The surface this nanobody covers is a helix lying beside a pair of strands, on a ribosomal protein/NADH dehydrogenase domain-containing protein from Malassezia. The helix presents a tyrosine among charged side chains, and the strands mix hydrophobic and charged residues.

Here is the target: MSSVLSKAFPAVVKEIRLHLSPTGTGSAGARKFLETNYKTIKQNNPNLPFLVREAEKTPARLIMRMERGAERDVDINALEPRAIEKKIAELLK

And here is the starting binder: QVQLQESGGGLVQAGGSLRLSCAASGSTSRVNGMGWYRQAPGKQREFVAISMLGFGLHAGSVKGRFTISRDNAKNTVYLQMNSLEPEDTAVYYCNVQPLMKEYWGQGTQVTVSA

Backbone model:
Amino acid sequence: MSSVLSKAFPAVVKEIRLHLSPTGTGSAGARKFLETNYKTIKQNNPNLPFLVREAEKTPARLIMRMERGAERDVDINALEPRAIEKKIAELLK
Amino acid sequence: QVQLQESGGGLVQAGGSLRLSCAASGSTSRVNGMGWYRQAPGKQREFVAISMLGFGLHAGSVKGRFTISRDNAKNTVYLQMNSLEPEDTAVYYCNVQPLMKEYWGQGTQVTVSA
């Protein structure tokens, strides 16, 4: 079974930003998602900025910037890593 | 607004070791991710390693040979490169992400001779 993360993202995706808390329980899944998947994402997308922002009390949120400045975002707070992967797949359509 | 000082590159024989360092200065904000990429002649830039959120991650091609580490007090990231192979020859770039921006170092050459 292949994951959306096992291939390069479509070329229309120009940047991914992930906001989370370093300690908050709502970001535990996002932290685990990064620990498990960040290297695969970067290996498959070496030139795609994948920016991670940690700040106290920040709810977990993922933002994709597409061509021409369009952005799509999704609340990933309290989601487990597999659910986050599914949200990414949905943003990619 | 952020300055990066890279050091530690050079020429080394296969099997040897090098330690790269990159110190970030300027902004007073904490730097979230600090890492290394490399680009060999004629190839795309590739991810090597990053330190973030209390853990270090390495590309599969360098796992077990390279170790990333970080001194948050000095805003400095290190890449210990052991068991170097000629295929590791590349310009290595420091990458840091303060305040949701990316900053890149000027690059340091690593050359591994057979």

We number each chain sequentially, without an antibody scheme. At the start, the binder's framework and CDR2 meet the helix around target Y38, while CDR3 lies against the strands near target L51. Every structure and change in binding here is computed, with nothing measured at the bench.

## Round 1: F55->Y

In this model, F55->Y in CDR2 appears to leave the binder worse at binding. The phenylalanine rests against L34 and E35 on the target helix. Tyrosine adds just a hydroxyl, which may be awkward to accommodate there, but the variant cannot be placed reliably, so we cannot see why it suffers. We keep F55.

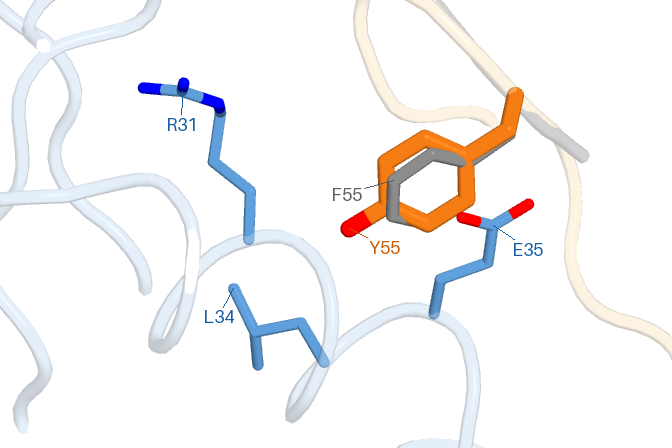
F55->Y is overlaid on the earlier pose, with the old side chain gray, the new one orange, and target R31, L34 and E35 blue. Dashes in these pictures mark polar contacts in a single prediction; the text goes by what most predictions agree on, which may be fewer bonds.

## Round 2: N32->Y

Predicted binding after N32->Y in CDR1 is about on par with the starting design. Asparagine touches target E54, and the larger tyrosine reaches target R53 too. The binder shifts, gaining backbone hydrogen bonds from CDR2 to target E54 but giving up some helix contacts. These changes may cancel, and N32 stays.

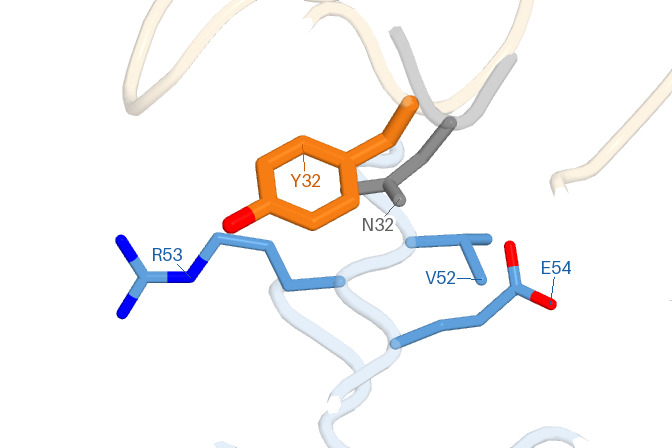
N32->Y is shown beside target V52, R53 and E54.

## Round 3: N32->D and M100->E

Carrying N32->D in CDR1 and M100->E in CDR3, the nanobody is predicted to bind more strongly. Methionine lies across target R17, H19, L51 and R53, a largely basic patch. Glutamate gives up L51 but forms a salt bridge with R17 and a hydrogen bond to H19. Binder D32 now leans on target R53, though close to the like charge of target E54. Charge matching is a plausible explanation, but we cannot divide the credit. Both replacements go forward.

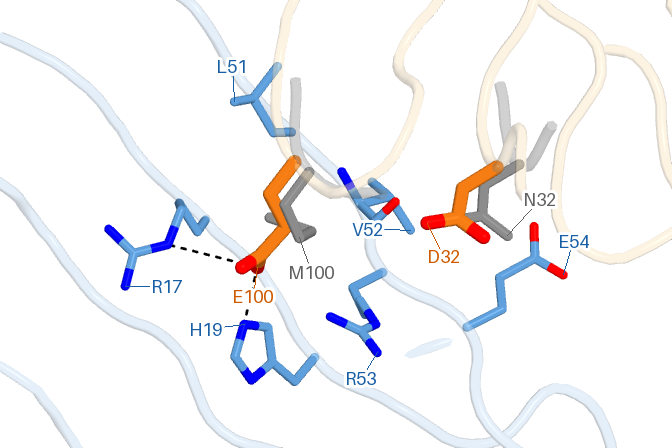
M100->E and N32->D appear with target R17, H19, L51, V52, R53 and E54.

## Round 4: L53->Y

When L53->Y is applied in CDR2, we expect binding to weaken sharply. The leucine nestles against target L20, P22 and E54, with a backbone hydrogen bond to E54. An aromatic ring may be too bulky for that niche, although we have no trustworthy placement of the variant to check. Leucine stays.

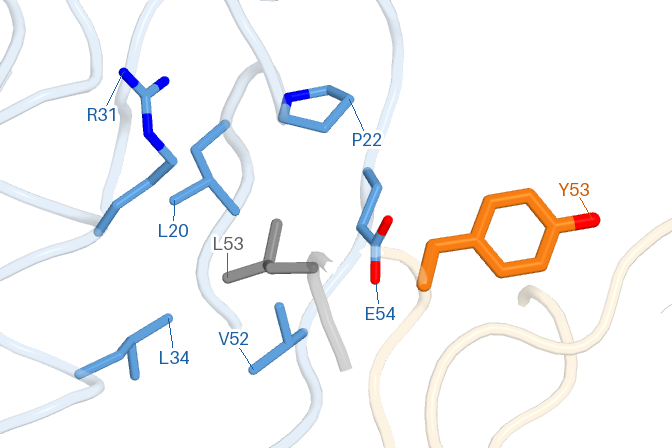
L53->Y is overlaid on the earlier pose, among target residues including L20, P22 and E54.

## Round 5: H58->Y

Now take H58->Y in CDR2, where the prediction is essentially no change in binding. Histidine only grazes target K39, and tyrosine does the same, so there seems little for either ring to contribute. We keep H58.

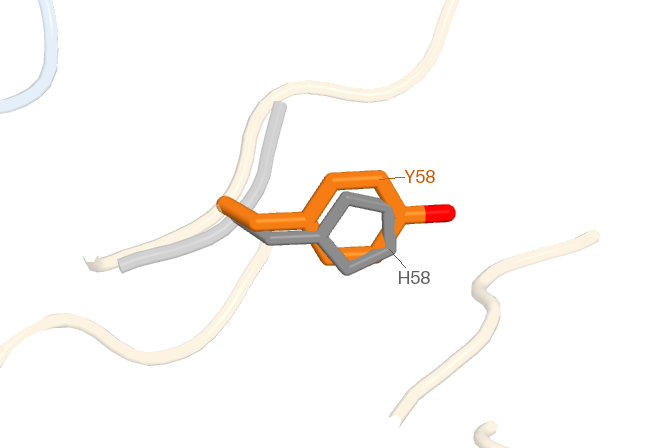
H58->Y is shown with no target residue near enough to draw.

## Round 6: T28->I and L57->I

In this model, T28->I in CDR1 and L57->I in CDR2 appear to improve binding. Position 28 makes no lasting contact before or after. At 57, leucine touches target E35 and Y38, whereas isoleucine, which branches nearer the backbone, touches Y38 and K39. Elsewhere, binder V31 picks up target E54, and binder R30 moves away from the like charge of target R53. A better fit on the helix may matter, though this round cannot separate the replacements. We adopt both.

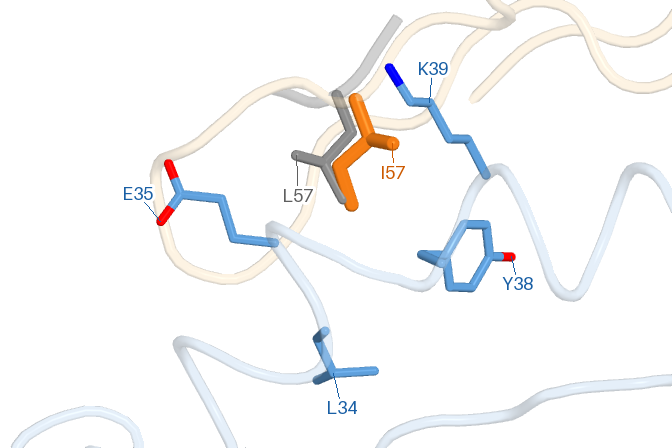
L57->I is shown against target L34, E35, Y38 and K39.

## Round 7: I57->L

Predicted binding after the reversal I57->L is far worse than that of the best design so far. Leucine leaves target K39 and settles against L34, E35 and Y38. In the binder's framework, Y37 loses its hydrogen bond to target K42, and F47 loses contact with the same lysine. Because binder I28 remains, this isolates position 57 and suggests that branching matters even at equal size. We retain isoleucine.

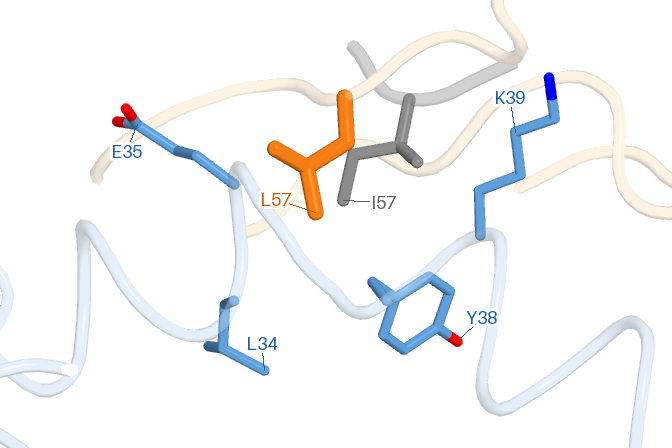
I57->L appears beside target L34, E35, Y38 and K39.

## Round 8: I57->M

Carrying I57->M, the nanobody is predicted to be a much weaker binder. Flexible, unbranched methionine behaves like leucine, touching target L34, E35 and Y38 while missing K39. Again the hydrogen bond from binder Y37 to target K42 disappears. Being hydrophobic is apparently not enough here, and I57 stays.

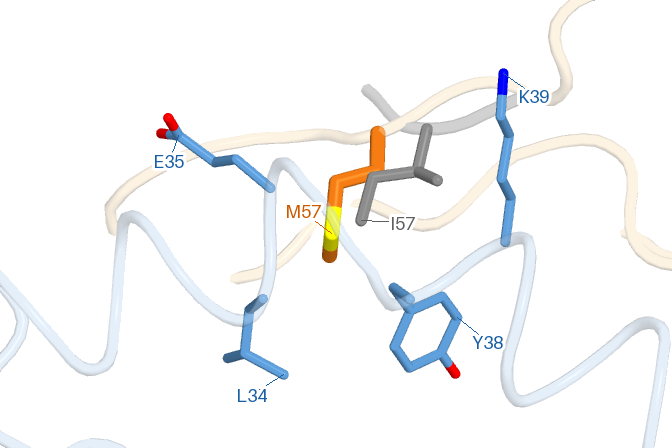
I57->M is drawn with target L34, E35, Y38 and K39.

## Round 9: D32->L and F55->G

When D32->L in CDR1 and F55->G in CDR2 are applied, modelled binding falls steeply. Beforehand, the aspartate just brushes target V52 and the phenylalanine rests on target E35. Afterward, the binder's position is uncertain. Losing a charge, removing a ring or loosening the backbone with glycine could each contribute. Neither replacement is kept.

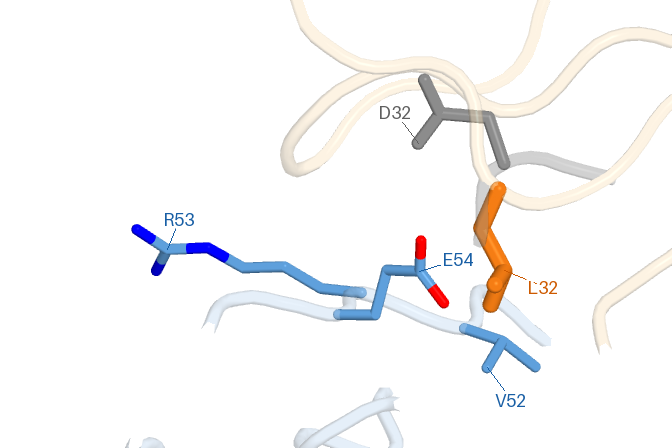
D32->L is shown near target V52, R53 and E54.

## Round 10: R30->K and Q97->G

Next come R30->K in CDR1 and Q97->G in CDR3, and the prediction is greatly reduced binding. Arginine only skims target P22, and lysine finds no regular partner. Glutamine lies against target L51, a contact that glycine has no side chain to maintain. Binder E100 also loses its packing against target R17. CDR3 may have lost a support, though we cannot clear R30->K. We discard both.

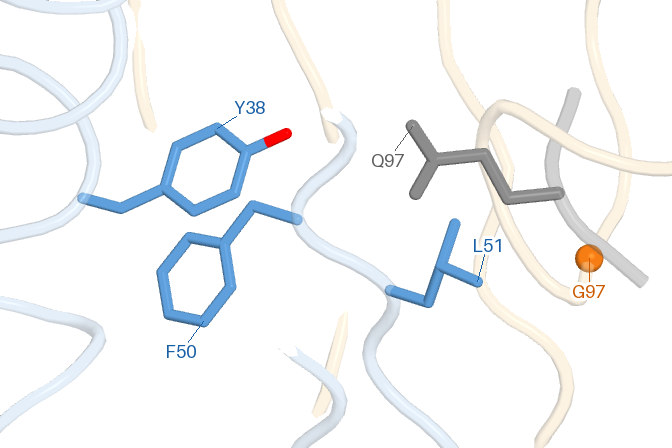
Q97->G appears with target Y38, F50 and L51.

## Round 11: V31->E

In this model, V31->E in CDR1 appears to weaken binding. Valine touches target P22, V52, R53 and E54, while glutamate keeps only P22 and E54. Binder D32 also ends up near target E54, so three acidic side chains may be crowding one another. Valine stays.

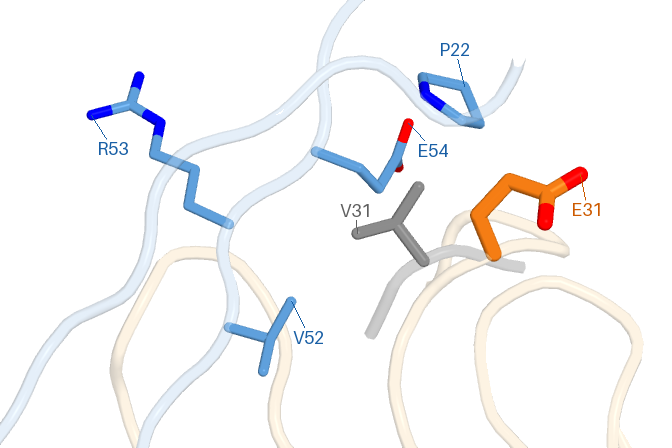
V31->E is shown among target P22, V52, R53 and E54.

## Round 12: L99->N

Predicted binding after L99->N in CDR3 is better than that of the best design so far. Neither side chain holds a contact with the target, although binder L53 newly reaches target R31. A polar residue may suit this loop position, but the contacts do not really explain the gain. We carry N99 forward.

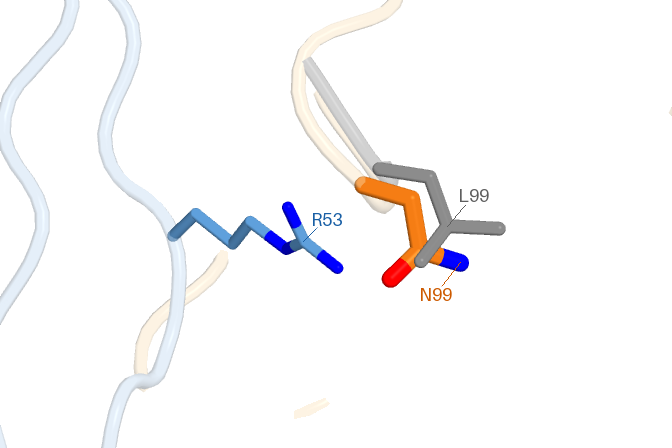
L99->N is drawn with target R53.

## Round 13: V31->I and Q97->F

Carrying V31->I in CDR1 and Q97->F in CDR3, the nanobody is expected to bind far more weakly. Isoleucine loses valine's contacts with the target, while phenylalanine still touches target L51, as glutamine does. The binder shifts, and its Y37 and F47 both let go of target K42. Added bulk at either position could be displacing it. We keep neither replacement.

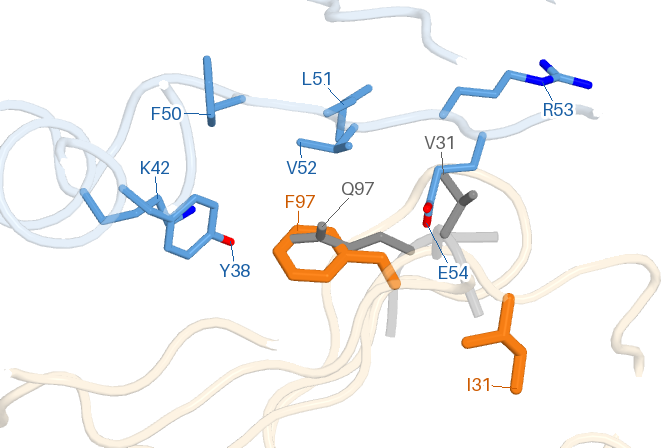
Q97->F and V31->I appear with target residues including K42, L51, V52 and E54.

## Round 14: M52->F

When M52->F is applied in CDR2, we expect a large loss of binding. Methionine spans the target's helix and strand, touching L34 and V52. Phenylalanine meets target Y38, V52 and E54, and the binder moves, with its V31 losing several contacts. The rigid ring probably needs more room than this space offers. We retain methionine.

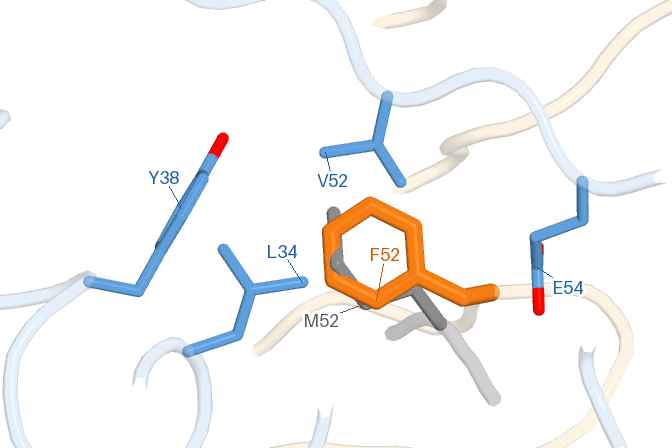
M52->F is shown among target L34, Y38, V52 and E54.

## Round 15: M52->K and I57->R

Turning to M52->K and I57->R, both in CDR2, we get a prediction of much poorer binding. The methionine covers target L34 and V52, and the isoleucine covers target Y38 and K39. No dependable arrangement emerges for the variant. We can only infer that positive charges are costly against these hydrophobic surfaces and beside a lysine. Both are dropped.

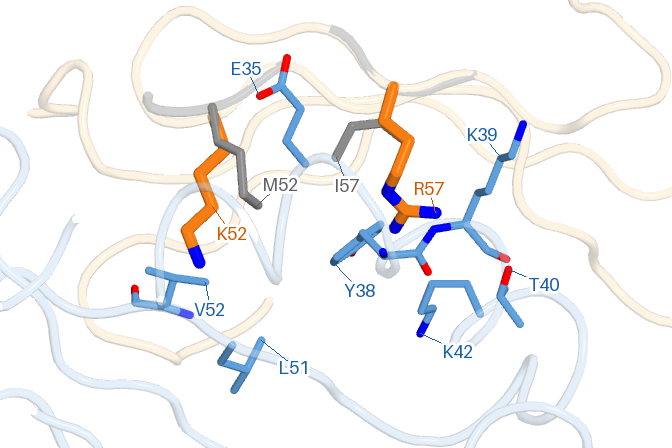
M52->K and I57->R are overlaid on the earlier pose, near target residues including E35, Y38, K39 and V52.

## Round 16: V31->I

In this model, V31->I alone appears to leave binding about where it is. Valine's contacts vanish again, but its neighbors may compensate: binder R30 hydrogen bonds to the backbone of target E54, and binder D32 meets target V52 and R53. This points to Q97->F, alone or in combination, as the trouble in round 13. We stay with V31.

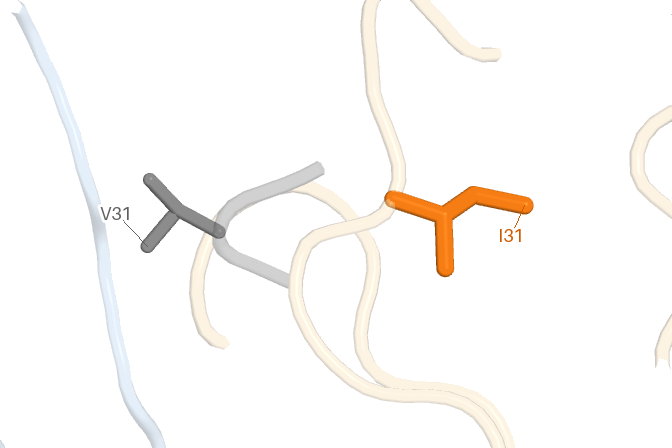
V31->I is shown with the old binder overlaid on the new pose and no target residue close enough to draw.

## Round 17: S29->V and M52->V

Predicted binding after S29->V in CDR1 and M52->V in CDR2 roughly matches that of the best design so far. Position 29 loses a glancing contact with target E54. At binder position 52, the shorter valine still touches target V52 but no longer reaches target L34. A smaller hydrophobic residue seems tolerable, at least in this pairing. Neither replacement goes forward.

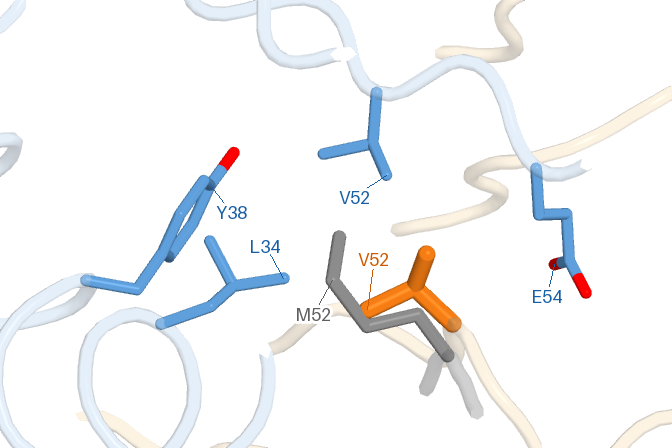
M52->V appears beside target L34, Y38, V52 and E54.

## Round 18: P98->Y

Carrying P98->Y in CDR3, the nanobody is predicted to be a stronger binder. Neither residue engages the target consistently, so the effect is probably indirect, perhaps through freeing the backbone from proline's constraint. Over in CDR1, V31 gives up contacts while D32 meets target V52 and hydrogen bonds to the backbone of target E54, despite their like charges. We keep Y98.

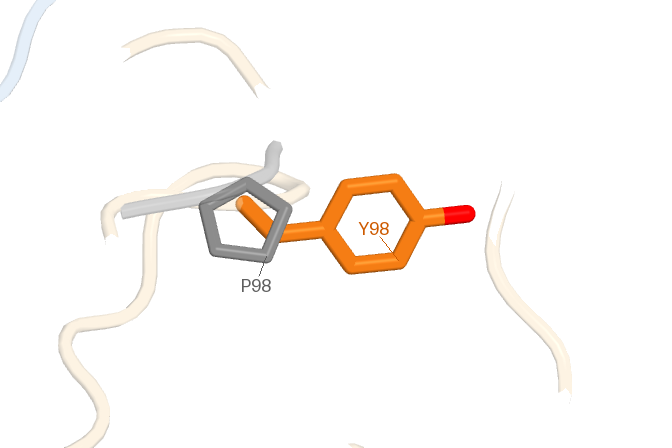
P98->Y is shown with no target residue within drawing distance.

## What the predictions favor

The best design overall is this one: QVQLQESGGGLVQAGGSLRLSCAASGSISRVDGMGWYRQAPGKQREFVAISMLGFGIHAGSVKGRFTISRDNAKNTVYLQMNSLEPEDTAVYYCNVQYNEKEYWGQGTQVTVSA

It carries T28->I, N32->D, L57->I, P98->Y, L99->N and M100->E. Its predicted binding is far better than the starting design's, and its interface is modelled with confidence.

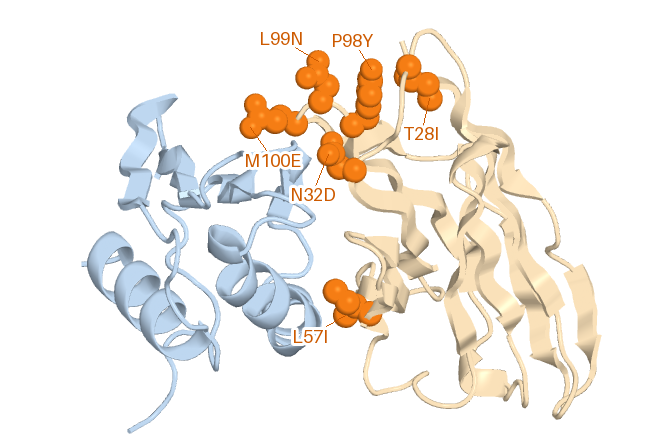
The final complex has the target in pale blue and the binder in pale orange, with side chains that differ from the start as orange spheres.

So what does this target want? Along the helix, the predictions favor hydrophobic cover for target Y38, supplied by binder F47, I50, M52 and I57, with binder Y37 hydrogen bonding to target K42. Shape matters throughout CDR2: isoleucine is preferred to leucine or methionine at 57, and tyrosine fares worse than leucine at 53 or phenylalanine at 55. Position 52 appears to suit a nonaromatic hydrophobic side chain.

Along the strands, the favored design has Q97 hydrogen bonding to the backbone of target F50 and V52. It also carries two acids that arrive together: E100, forming salt bridges with target R17 and R53, and D32, reaching the backbone of target E54. Tyrosine at 98 and asparagine at 99 are favored even without lasting contacts of their own.

The predictions argue against aromatic bulk at binder positions 52 and 53 and against glutamate at 31. More tentatively, since the evidence comes from paired replacements, they favor keeping the glutamine at 97 and keeping positive charges out of 52 and 57.